The surface this nanobody covers on a DUF7674 domain-containing protein from Burkholderiales is formed by helices and adjoining loops, where charged side chains, mostly acidic, lie among aromatic and aliphatic ones.

Target sequence: MDPVVALYQSVKEKFPALSVRADAFHKTRWEDMLDIGAEYAWFEALADALNDEMRRGIPYQTHKALFEYIAGAYTAGSTAVKQCIDVSFVENLFWQIPSERCAPYWKAVPSAIKELYLDFHHREP

Starting nanobody: QVQLVESGGALVQPGGSLRLSCAASGFTVSRSHSRWYRQAPGKEREWVAGMLPIGGFTSYEDSVKGRFTISRDDARNTVYLQMNSLKPEDTAVYYCNVFGQTEYWGQGTQVTVSS

Predicted complex (target, then binder):
């Protein structure tokens, strides 16, 4: 099994409520344009869902386990998994979120996620 | 400033081939979704082909599968659409579209397939 598809399936199994929200963002982004690789693009929608949780004032503690799971998957993962987490998930995290809603998440996310974000954006959110 | 500039549109006979180019500046195509759309006279703009930034995945509208290939050259920051076995129904203005955190469109390039 493709390790990115395996990660996709495990996140949906472990975090079903957030994943349903991510599915809705995924459908809005892509309609029916993706035949293959949809699981790779889905991690952008996972970032969208978390961004929306931040906008709505949901505390980091609600999603702490997810962030730790993703960071662990990054550290242990294949090149494909690392690339997917970097480009699809972390690059899109914190997009257009007010500083007061970002700050609690930024302070608390695992260092692997912070490092990826800073490597691409060259600034804190 | 982000710019997308399409080129390569031409008049071509049925069965012919063309390669469209979309030169990008102000953002990196290799970390963005790349897409081609087309709009024929009197019709709505329709999706033709797409390419994910990662994984090497491409997708195509059914009527172009096997005839069209989307690709990119990361060194030139350019997206391509190779169009083979062209048919009169492929006549349209072709638009490059790039999507990352924000969506950008090119100006379009005219492809005409006629004997």
């Amino acid at each position: 099994m493709d390790p990115v598809v395996a990660l996709y399936q495990s996140v949906k199994e472990k975090f079903p409520a957030l994943s349903v929200r991510a599915d809705a963002f995924h459908k809005t982004r892509w309609e029916d344009m993706l035949d293959i690789g949809a699981e790779y693009a889905w991690f952008e929608a996972l970032a969208d869902a978390l961004n929306d949780e931040m906008r709505r004032g949901i505390p980091y503690q609600t999603h702490k386990a997810l962030f730790e799971y993703i960071a662990g998957a990054y550290t242990a993962g294949s090149t494909a998994v690392k690339q997917c987490i970097d480009v699809s998930f972390v690059e899109n995290l914190f997009w257009q979120i007010p500083s007061e809603r970002c700050a609690p998440y930024w302070k608390a996310v695992p260092s692997a996620i912070k490092e990826l974000y800073l490597d691409f954006h060259h600034r804190e959110p | 400033q982000v710019q997308l500039v399409e080129s390569g549109g031409a008049l071509v006979q049925p069965g012919g081939s063309l390669r469209l180019s979309c030169a990008a500046s102000g953002f990196t195509v290799s970390r963005s979704h790349s897409r081609w759309y087309r709009q024929a006279p009197g019709k709505e703009r329709e999706w033709v082909a797409g390419m994910l930034p990662i994984g090497g995945f491409t997708s195509y509208e059914d009527s172009v599968k096997g005839r069209f290939t989307i690709s990119r050259d990361d060194a030139r920051n350019t997206v391509y659409l190779q169009m083979n076995s062209l048919k009169p129904e492929d006549t349209a203005v072709y638009y490059c579209n790039v999507f990352g955190q924000t969506e950008y469109w090119g100006q379009g390039t005219q492809v005409t397939v006629s004997s």

Nothing here is measured in a lab: the structures are computed, and each outcome is a model's judgment of the interface. Numbering runs sequentially along each chain and follows no antibody scheme. Each trial alters the parent sequence, meaning the best design so far. Swapped residues always belong to the binder, and the partners they touch belong to the target.

What happens with p.Pro53Ser in CDR2 and p.Gly100Lys in CDR3, where Pro53 rests on the target's Val87 and Gly100 grazes Arg29? The pair comes out ahead in the prediction and enters the parent sequence. Lys100 forms a salt bridge with Glu91, lies against Glu44 and makes backbone-mediated hydrogen bonds with Val87 and Arg29. Ser53 touches little, and the binder's Lys65 loses its salt bridge to Asp35, so the likely benefit is a positive charge reaching acidic partners.

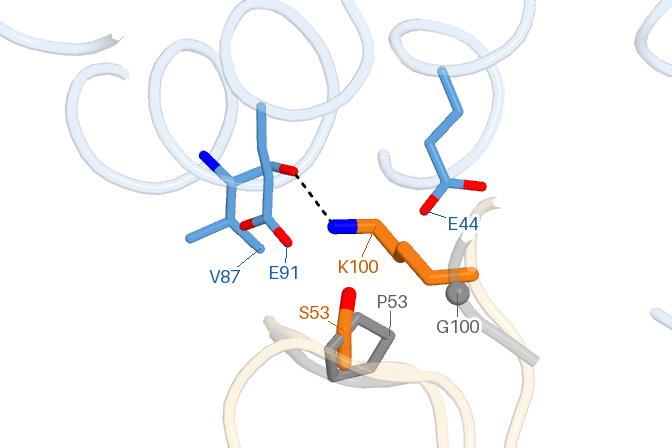
Swaps p.Gly100Lys and p.Pro53Ser appear with old side chains gray, new ones orange, and target residues Glu44, Val87 and Glu91 blue. Dashes in these pictures mark polar contacts in a single prediction; the description keeps to bonds found in a majority of the models.

How does the binder take p.His33Tyr, p.Gly55Lys and p.Phe57Leu? In CDR1, His33 touches Trp30 and hydrogen-bonds to Glu44; in CDR2, Gly55 skims Tyr40 and Phe57 covers Ile36, Gly37 and Tyr40. This trial comes out far behind, and the model cannot place the binder reliably, leaving no contacts to explain why.

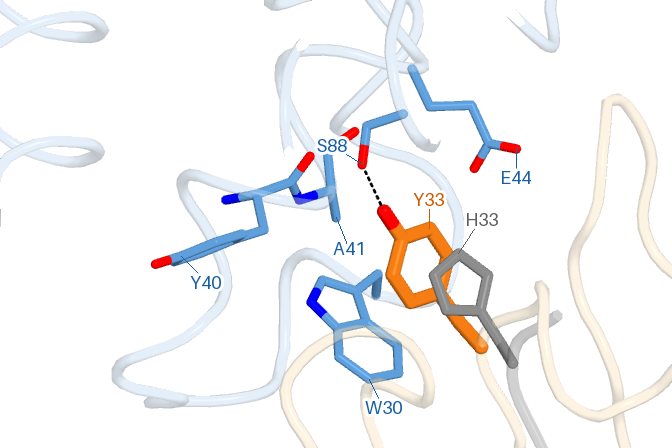
Swap p.His33Tyr is shown near target Trp30, Tyr40 and Glu44.

What of p.Gly55Ile, at the edge of Tyr40, with p.Lys100Asn, replacing the lysine paired with Glu91? The prediction puts this far behind, without a dependable binding position. Asparagine is short and neutral, so losing the salt bridge is a plausible cause, as is added bulk at position 55.

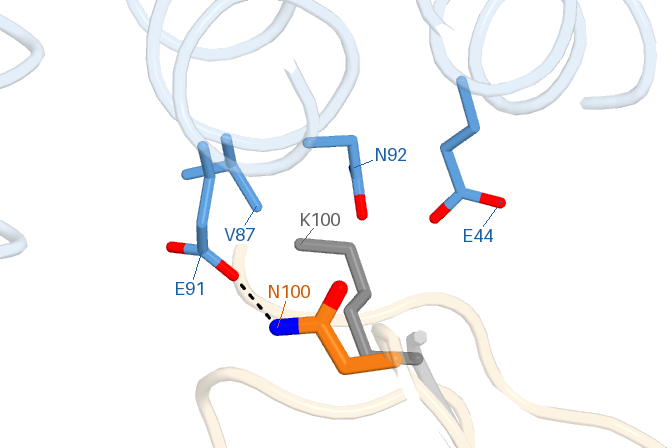
Target Glu44, Val87 and Glu91 surround p.Lys100Asn.

Do p.Arg35Val and p.Gly55Ser matter, given that the old residues only brush Met33 and Tyr40, respectively? They come out behind. Ser55 settles against Tyr40, while Val35 finds no lasting partner. The contacts do not explain the loss, though arginine's reach or glycine's backbone freedom may count.

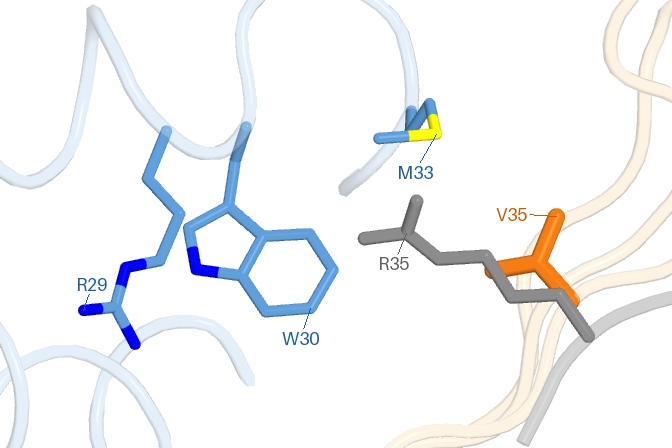
Swap p.Arg35Val is drawn with target Arg29, Trp30 and Met33.

Where do p.Ile54Tyr, p.Phe99Met and p.Lys100His lead? Ile54 sits on Tyr40, Gln83, Cys84 and Val87, Phe99 now just grazes Arg29, and Lys100 pairs with Glu91. The variant falls behind the parent sequence. Tyr54 keeps its partners and adds a hydrogen bond to Ser88, and Met99 meets Trp30. However, His100 offers Glu91 only a hydrogen bond, and the binder's Arg31 loses its salt bridge to Asp86, suggesting that the new contacts cannot repay lost charge pairs.

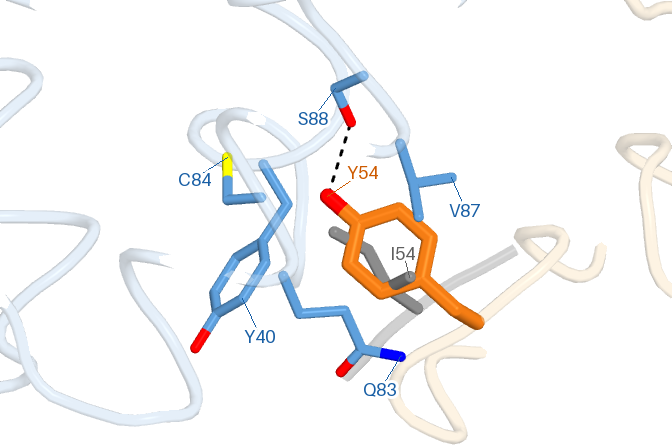
Swap p.Ile54Tyr faces target Tyr40, Gln83, Cys84, Val87 and Ser88.

How do p.Arg31Val and p.Lys100Tyr fare? Both old residues form salt bridges with Glu91, and Arg31, in CDR1, also pairs with Asp86 and leans on Val87 and Phe120. They come out far behind in the prediction. Each new side chain touches only Phe120, and such hydrophobic contact seems a poor substitute for pairing with the target's carboxylates.

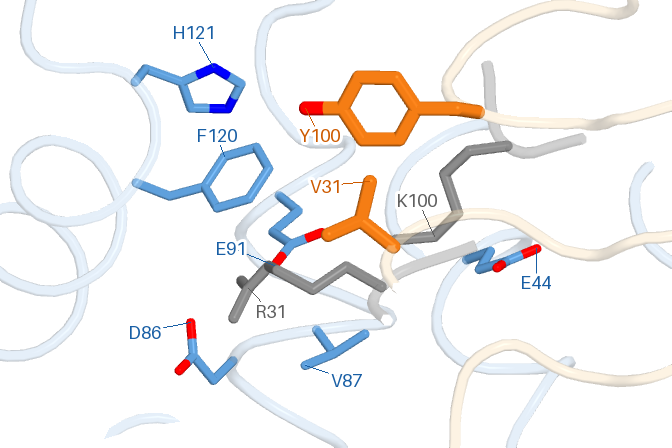
Swaps p.Lys100Tyr and p.Arg31Val appear beside target Asp86, Glu91 and Phe120.

What follows from p.Ile54Thr, p.Ser59Met and p.Thr102Ser? Ile54 covers the patch around Tyr40 and Val87, while Ser59 lightly touches Met33 and Thr102 skims Trp95. This trial comes out ahead, and all three swaps carry forward. Thr54 retains only Val87, Met59 lies against Leu34, and Ser102 stays peripheral. Methionine's hydrophobic contact may help, but its share cannot be separated.

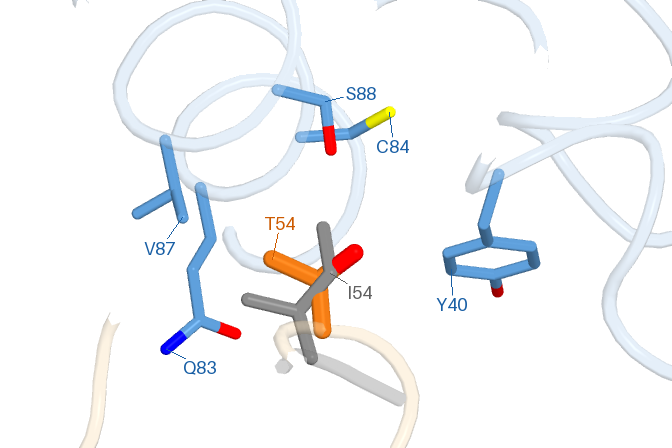
Swap p.Ile54Thr is shown with target Tyr40, Gln83, Cys84 and Val87.

And if CDR2 receives p.Thr54Ala, p.Gly55Phe and p.Phe57Tyr? Thr54 touches Val87, Gly55 borders Tyr40, and Phe57 spans Ile36, Gly37 and Tyr40. The result lands far behind. Ala54 meets Gln83 instead, Phe55 lies on Tyr40, Gln83 and Cys84, and Tyr57 keeps the old ring's partners. Leaving Val87 may be costly, as may the lost hydrogen bond from the binder's Gln101 to Asn92.

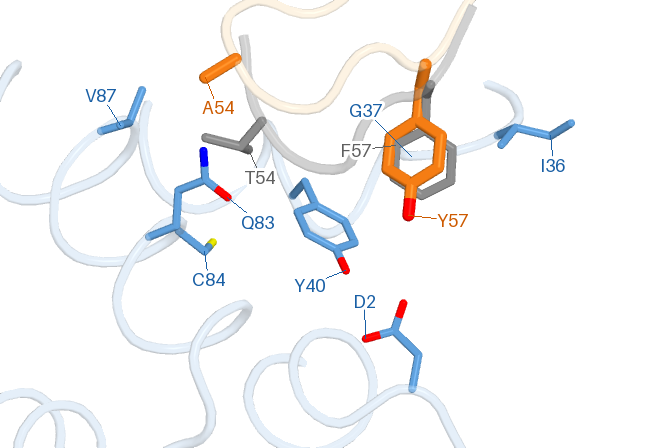
Swaps p.Phe57Tyr and p.Thr54Ala appear with target Ile36, Tyr40, Gln83 and Val87.

What do p.Thr54Ile, p.Gly55Leu and p.Lys100Arg do at positions facing Val87, Tyr40 and Glu91, respectively? They come out far behind, with no trustworthy placement. Isoleucine has fitted here before and arginine preserves the charge, so suspicion falls tentatively on Leu55.

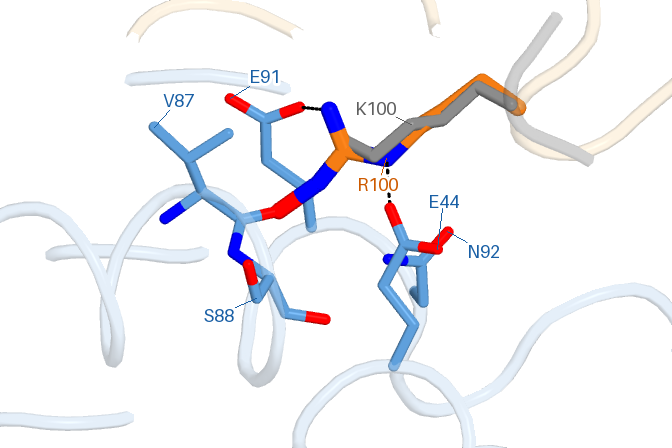
Target Glu44, Val87 and Glu91 frame p.Lys100Arg.

What if p.Thr54Ile and p.Lys100Arg come instead with p.Ser53Ile, replacing a serine in faint contact with Glu44, Val87 and Ser88? This finishes behind the parent sequence, though less severely, which fits a cost for Leu55 in the previous trial. Ile53 touches Val87, Ile54 regains its broad patch, and Arg100 pairs with Glu44 and Glu91. Yet the binder's Arg31 loses Asp86 and Val87, perhaps displaced by the larger side chains.

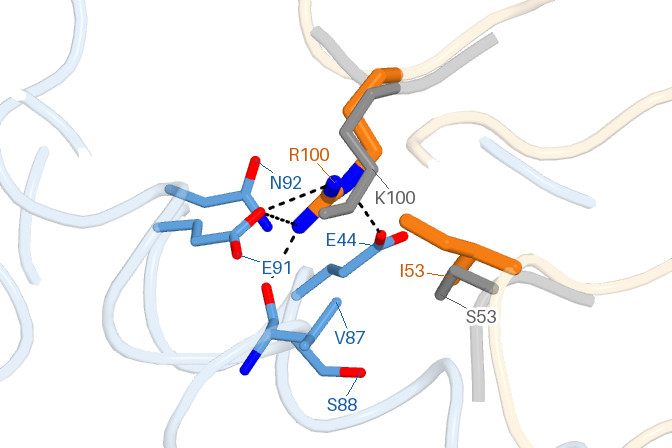
Swaps p.Lys100Arg and p.Ser53Ile are drawn near target Glu44, Val87 and Glu91.

How about p.Arg31Leu, p.Phe57Leu and p.Lys100Trp, which replace the partners of Asp86 and Glu91 and the ring over Tyr40? In the prediction they trail far behind, and no convincing complex forms. Removing both positive charges from an acidic patch is the likeliest reason.

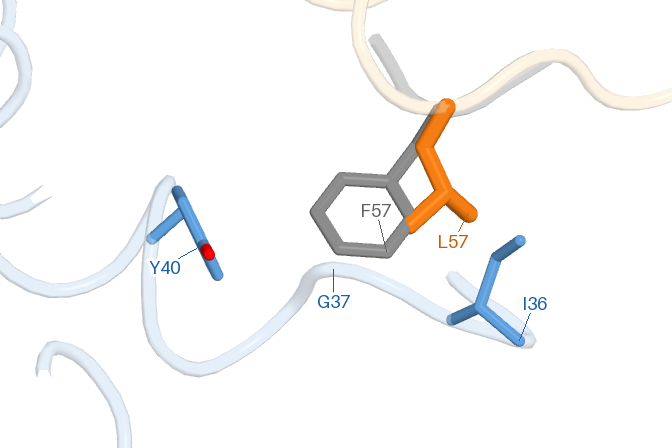
Swap p.Phe57Leu is overlaid on the parent's pose beside target Ile36, Gly37 and Tyr40.

Does the answer differ when p.Arg31Leu comes with p.Thr58Asp, at a CDR2 threonine that scarcely reaches Ile36? This too comes out far behind, its placement uncertain. Keeping the binder's Lys100 is not enough, which points to Arg31's salt bridges, although a new negative charge near an acidic surface may also hurt.

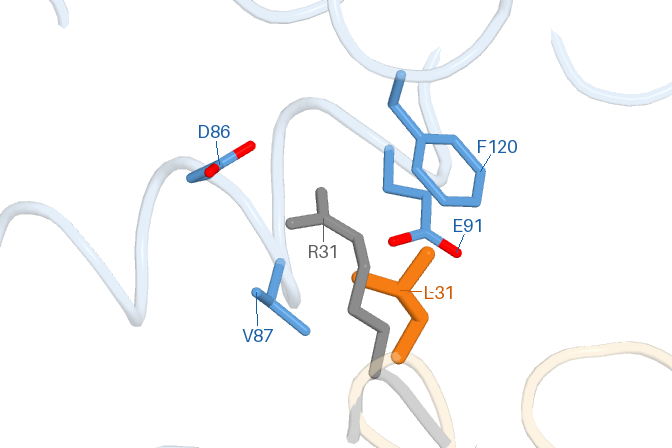
Swap p.Arg31Leu is overlaid on the parent's pose among target Asp86, Val87, Glu91 and Phe120.

What comes of p.Arg31Tyr, p.Phe57Met and p.Gln101Ser? Arg31 holds Asp86 and Glu91, Phe57 covers Tyr40, and Gln101 in CDR3 hydrogen-bonds to Asn92 and touches Trp95. The variant ends far behind and has no reliable docking position. Tyrosine cannot replace arginine's charge, but any of the swaps could contribute.

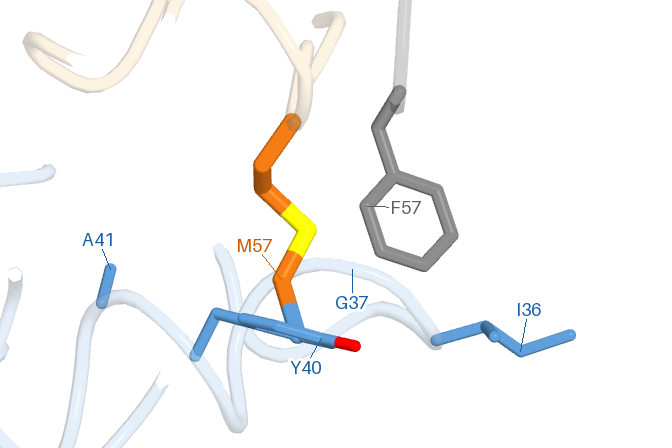
Swap p.Phe57Met is shown against target Ile36, Gly37 and Tyr40.

Which way do p.Thr54Ile and p.Phe57Leu move things, with Thr54 on Val87 and Phe57 on Ile36, Gry37 and Tyr40? The pair comes out behind. Ile54 adds Tyr40, Gln83 and Cys84, but Leu57 keeps only Gly37. A flat aromatic ring probably covers this stretch better than a branched chain.

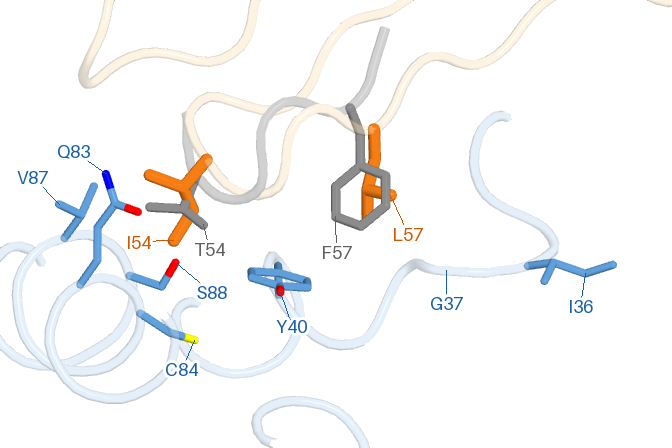
Swaps p.Thr54Ile and p.Phe57Leu appear with target Ile36, Gly37, Tyr40 and Val87.

What is the effect of p.Thr54Val, p.Phe99Glu and p.Gln101Arg? Thr54 touches Val87, Phe99 now has no steady partner, and Gln101 meets Asn92 and Trp95. The prediction puts this trial ahead, making it the parent sequence. Val54 reaches Tyr40 and Gln83 as well as Val87, Glu99 forms a salt bridge with Arg29, and Arg101 adds one with Glu91 while keeping the old partners. Better charge matching and hydrophobic packing may both contribute.

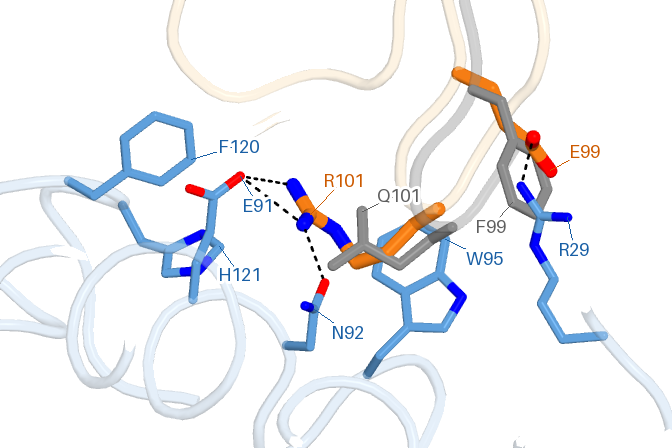
Swaps p.Gln101Arg and p.Phe99Glu are drawn with target Arg29, Glu91, Asn92 and Trp95.

How do p.His33Arg, p.Arg35Glu and p.Arg101Met play out? His33 contacts Trp30 and Glu44, Arg35 sits near the like-charged target Arg29, and Arg101 pairs with Glu91. They come out far behind, and the model settles on no clear arrangement. The new CDR1 charges look complementary on paper, so poor fit or the loss of Arg101 may outweigh them.

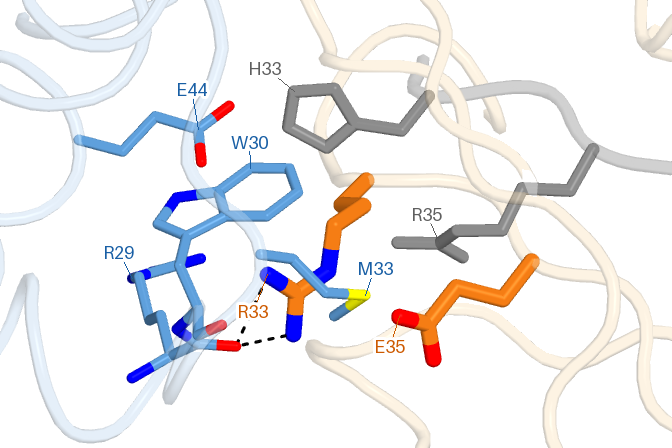
Swaps p.His33Arg and p.Arg35Glu appear near target Arg29, Trp30 and Glu44.

What about p.His33Asn, p.Leu52Ile and p.Met59Ser? His33 meets Trp30 and Glu44, Leu52 in CDR2 rests on Trp30 and Gly37, and Met59 touches Leu34. This set comes out ahead and joins the parent sequence. Asn33 preserves the Trp30 contact and Glu44 hydrogen bond, Ile52 adds Leu34, and Ser59 keeps Leu34 while hydrogen-bonding to Asp35's backbone. Elsewhere, the binder's Arg35 engages Trp30 and Arg29's backbone, and its Trp47 meets Met33. A closer fit along this stretch apparently outweighs Arg101 losing its salt bridge to Glu91.

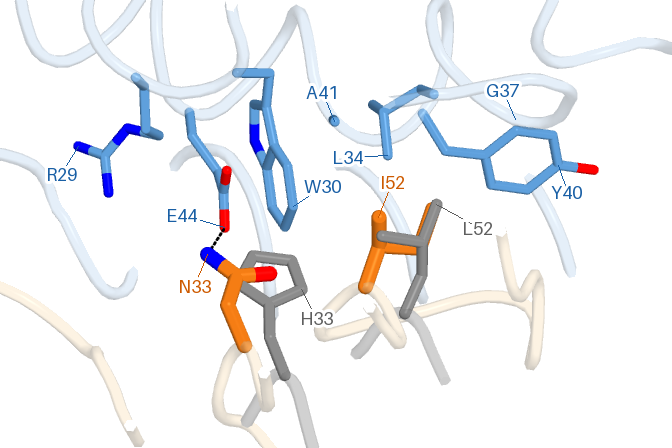
Swaps p.Leu52Ile and p.His33Asn are shown with target Trp30, Leu34, Gly37 and Glu44.

Where do p.Ser53Leu, p.Gly55His and p.Ser59Pro leave the design? Ser53 now hydrogen-bonds to Glu44, Gly55 skims Tyr40, and Ser59 holds Leu34 and Asp35. It drops far behind in the prediction. Leu53 presses on Glu44 and Ser88, His55 takes Tyr40 and Cys84 from the binder's Val54, and Pro59 merely brushes Met33. Losing both serines' hydrogen bonds, along with crowding, could explain this.

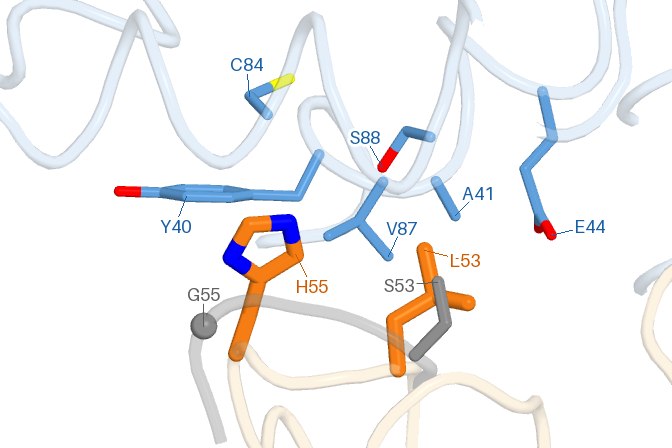
Swaps p.Ser53Leu and p.Gly55His face target Tyr40, Glu44, Cys84 and Ser88.

How do p.Ile52Leu, p.Ser53His and p.Glu99Phe compare? Ile52 lies on Trp30, Leu34 and Gly37, Ser53 bonds to Glu44, and Glu99 pairs with Arg29 while sitting near the like-charged Glu44. The variant comes out behind. Leu52 adds Ala41, His53 touches Val87, and Phe99 rests on Arg29 and Trp30, while the binder's Arg31 loses Asp86 and Val87. Again, packing seems not to repay lost polar contacts.

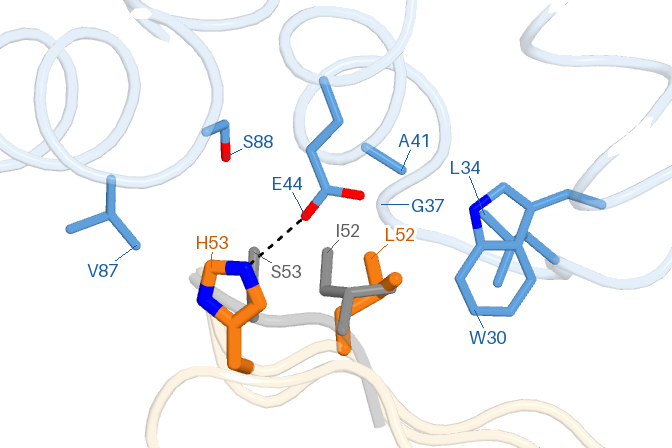
Swaps p.Ile52Leu and p.Ser53His appear with target Trp30, Ala41, Glu44 and Val87.

The best design is therefore the parent sequence from the seventeenth trial, far ahead of the start and with a confidently predicted interface. It carries p.His33Asn, p.Leu52Ile, p.Pro53Ser, p.Ile54Val, p.Phe99Glu, p.Gly100Lys, p.Gln101Arg and p.Thr102Ser.

Final sequence: QVQLVESGGALVQPGGSLRLSCAASGFTVSRSNSRWYRQAPGKEREWVAGMISVGGFTSYEDSVKGRFTISRDDARNTVYLQMNSLKPEDTAVYYCNVEKRSEYWGQGTQVTVSS

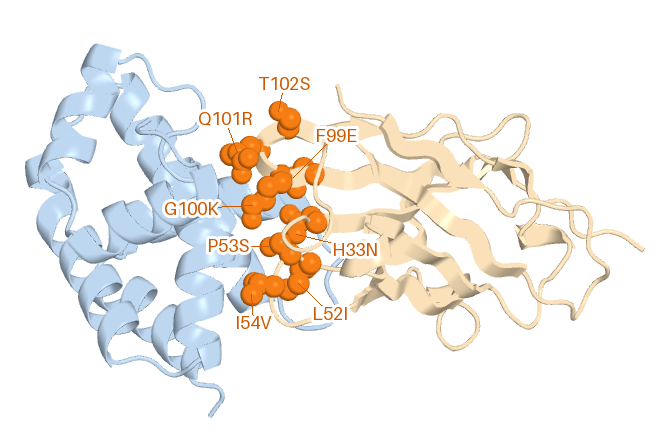
The whole final complex shows the target in pale blue, the binder in pale orange, and side chains that differ from the start as orange spheres.

Because swaps always come in groups, each position's preference is an inference. Above all, the predictions favor positive binder residues at the target's acidic patch: Arg31 against Asp86 and Glu91, and Lys100 against Glu91. Around these they favor an acid at 99 for Arg29, a long polar side chain at 101 along Asn92 and Trp95, and Arg35 beside Trp30. Compact hydrogen-bonding residues suit 33 and 53, facing Glu44, and 59, facing Asp35's backbone. For hydrophobic cover, they favor Ile52 on Trp30 and Leu34, Val54 between Tyr40 and Val87, and Phe57 over Ile36, Gly37 and Tyr40. They disfavor removing the charge at binder positions 31 or 100, enlarging Ser53, replacing Gly55 or Phe57, and gaining packing at the expense of salt bridges and hydrogen bonds.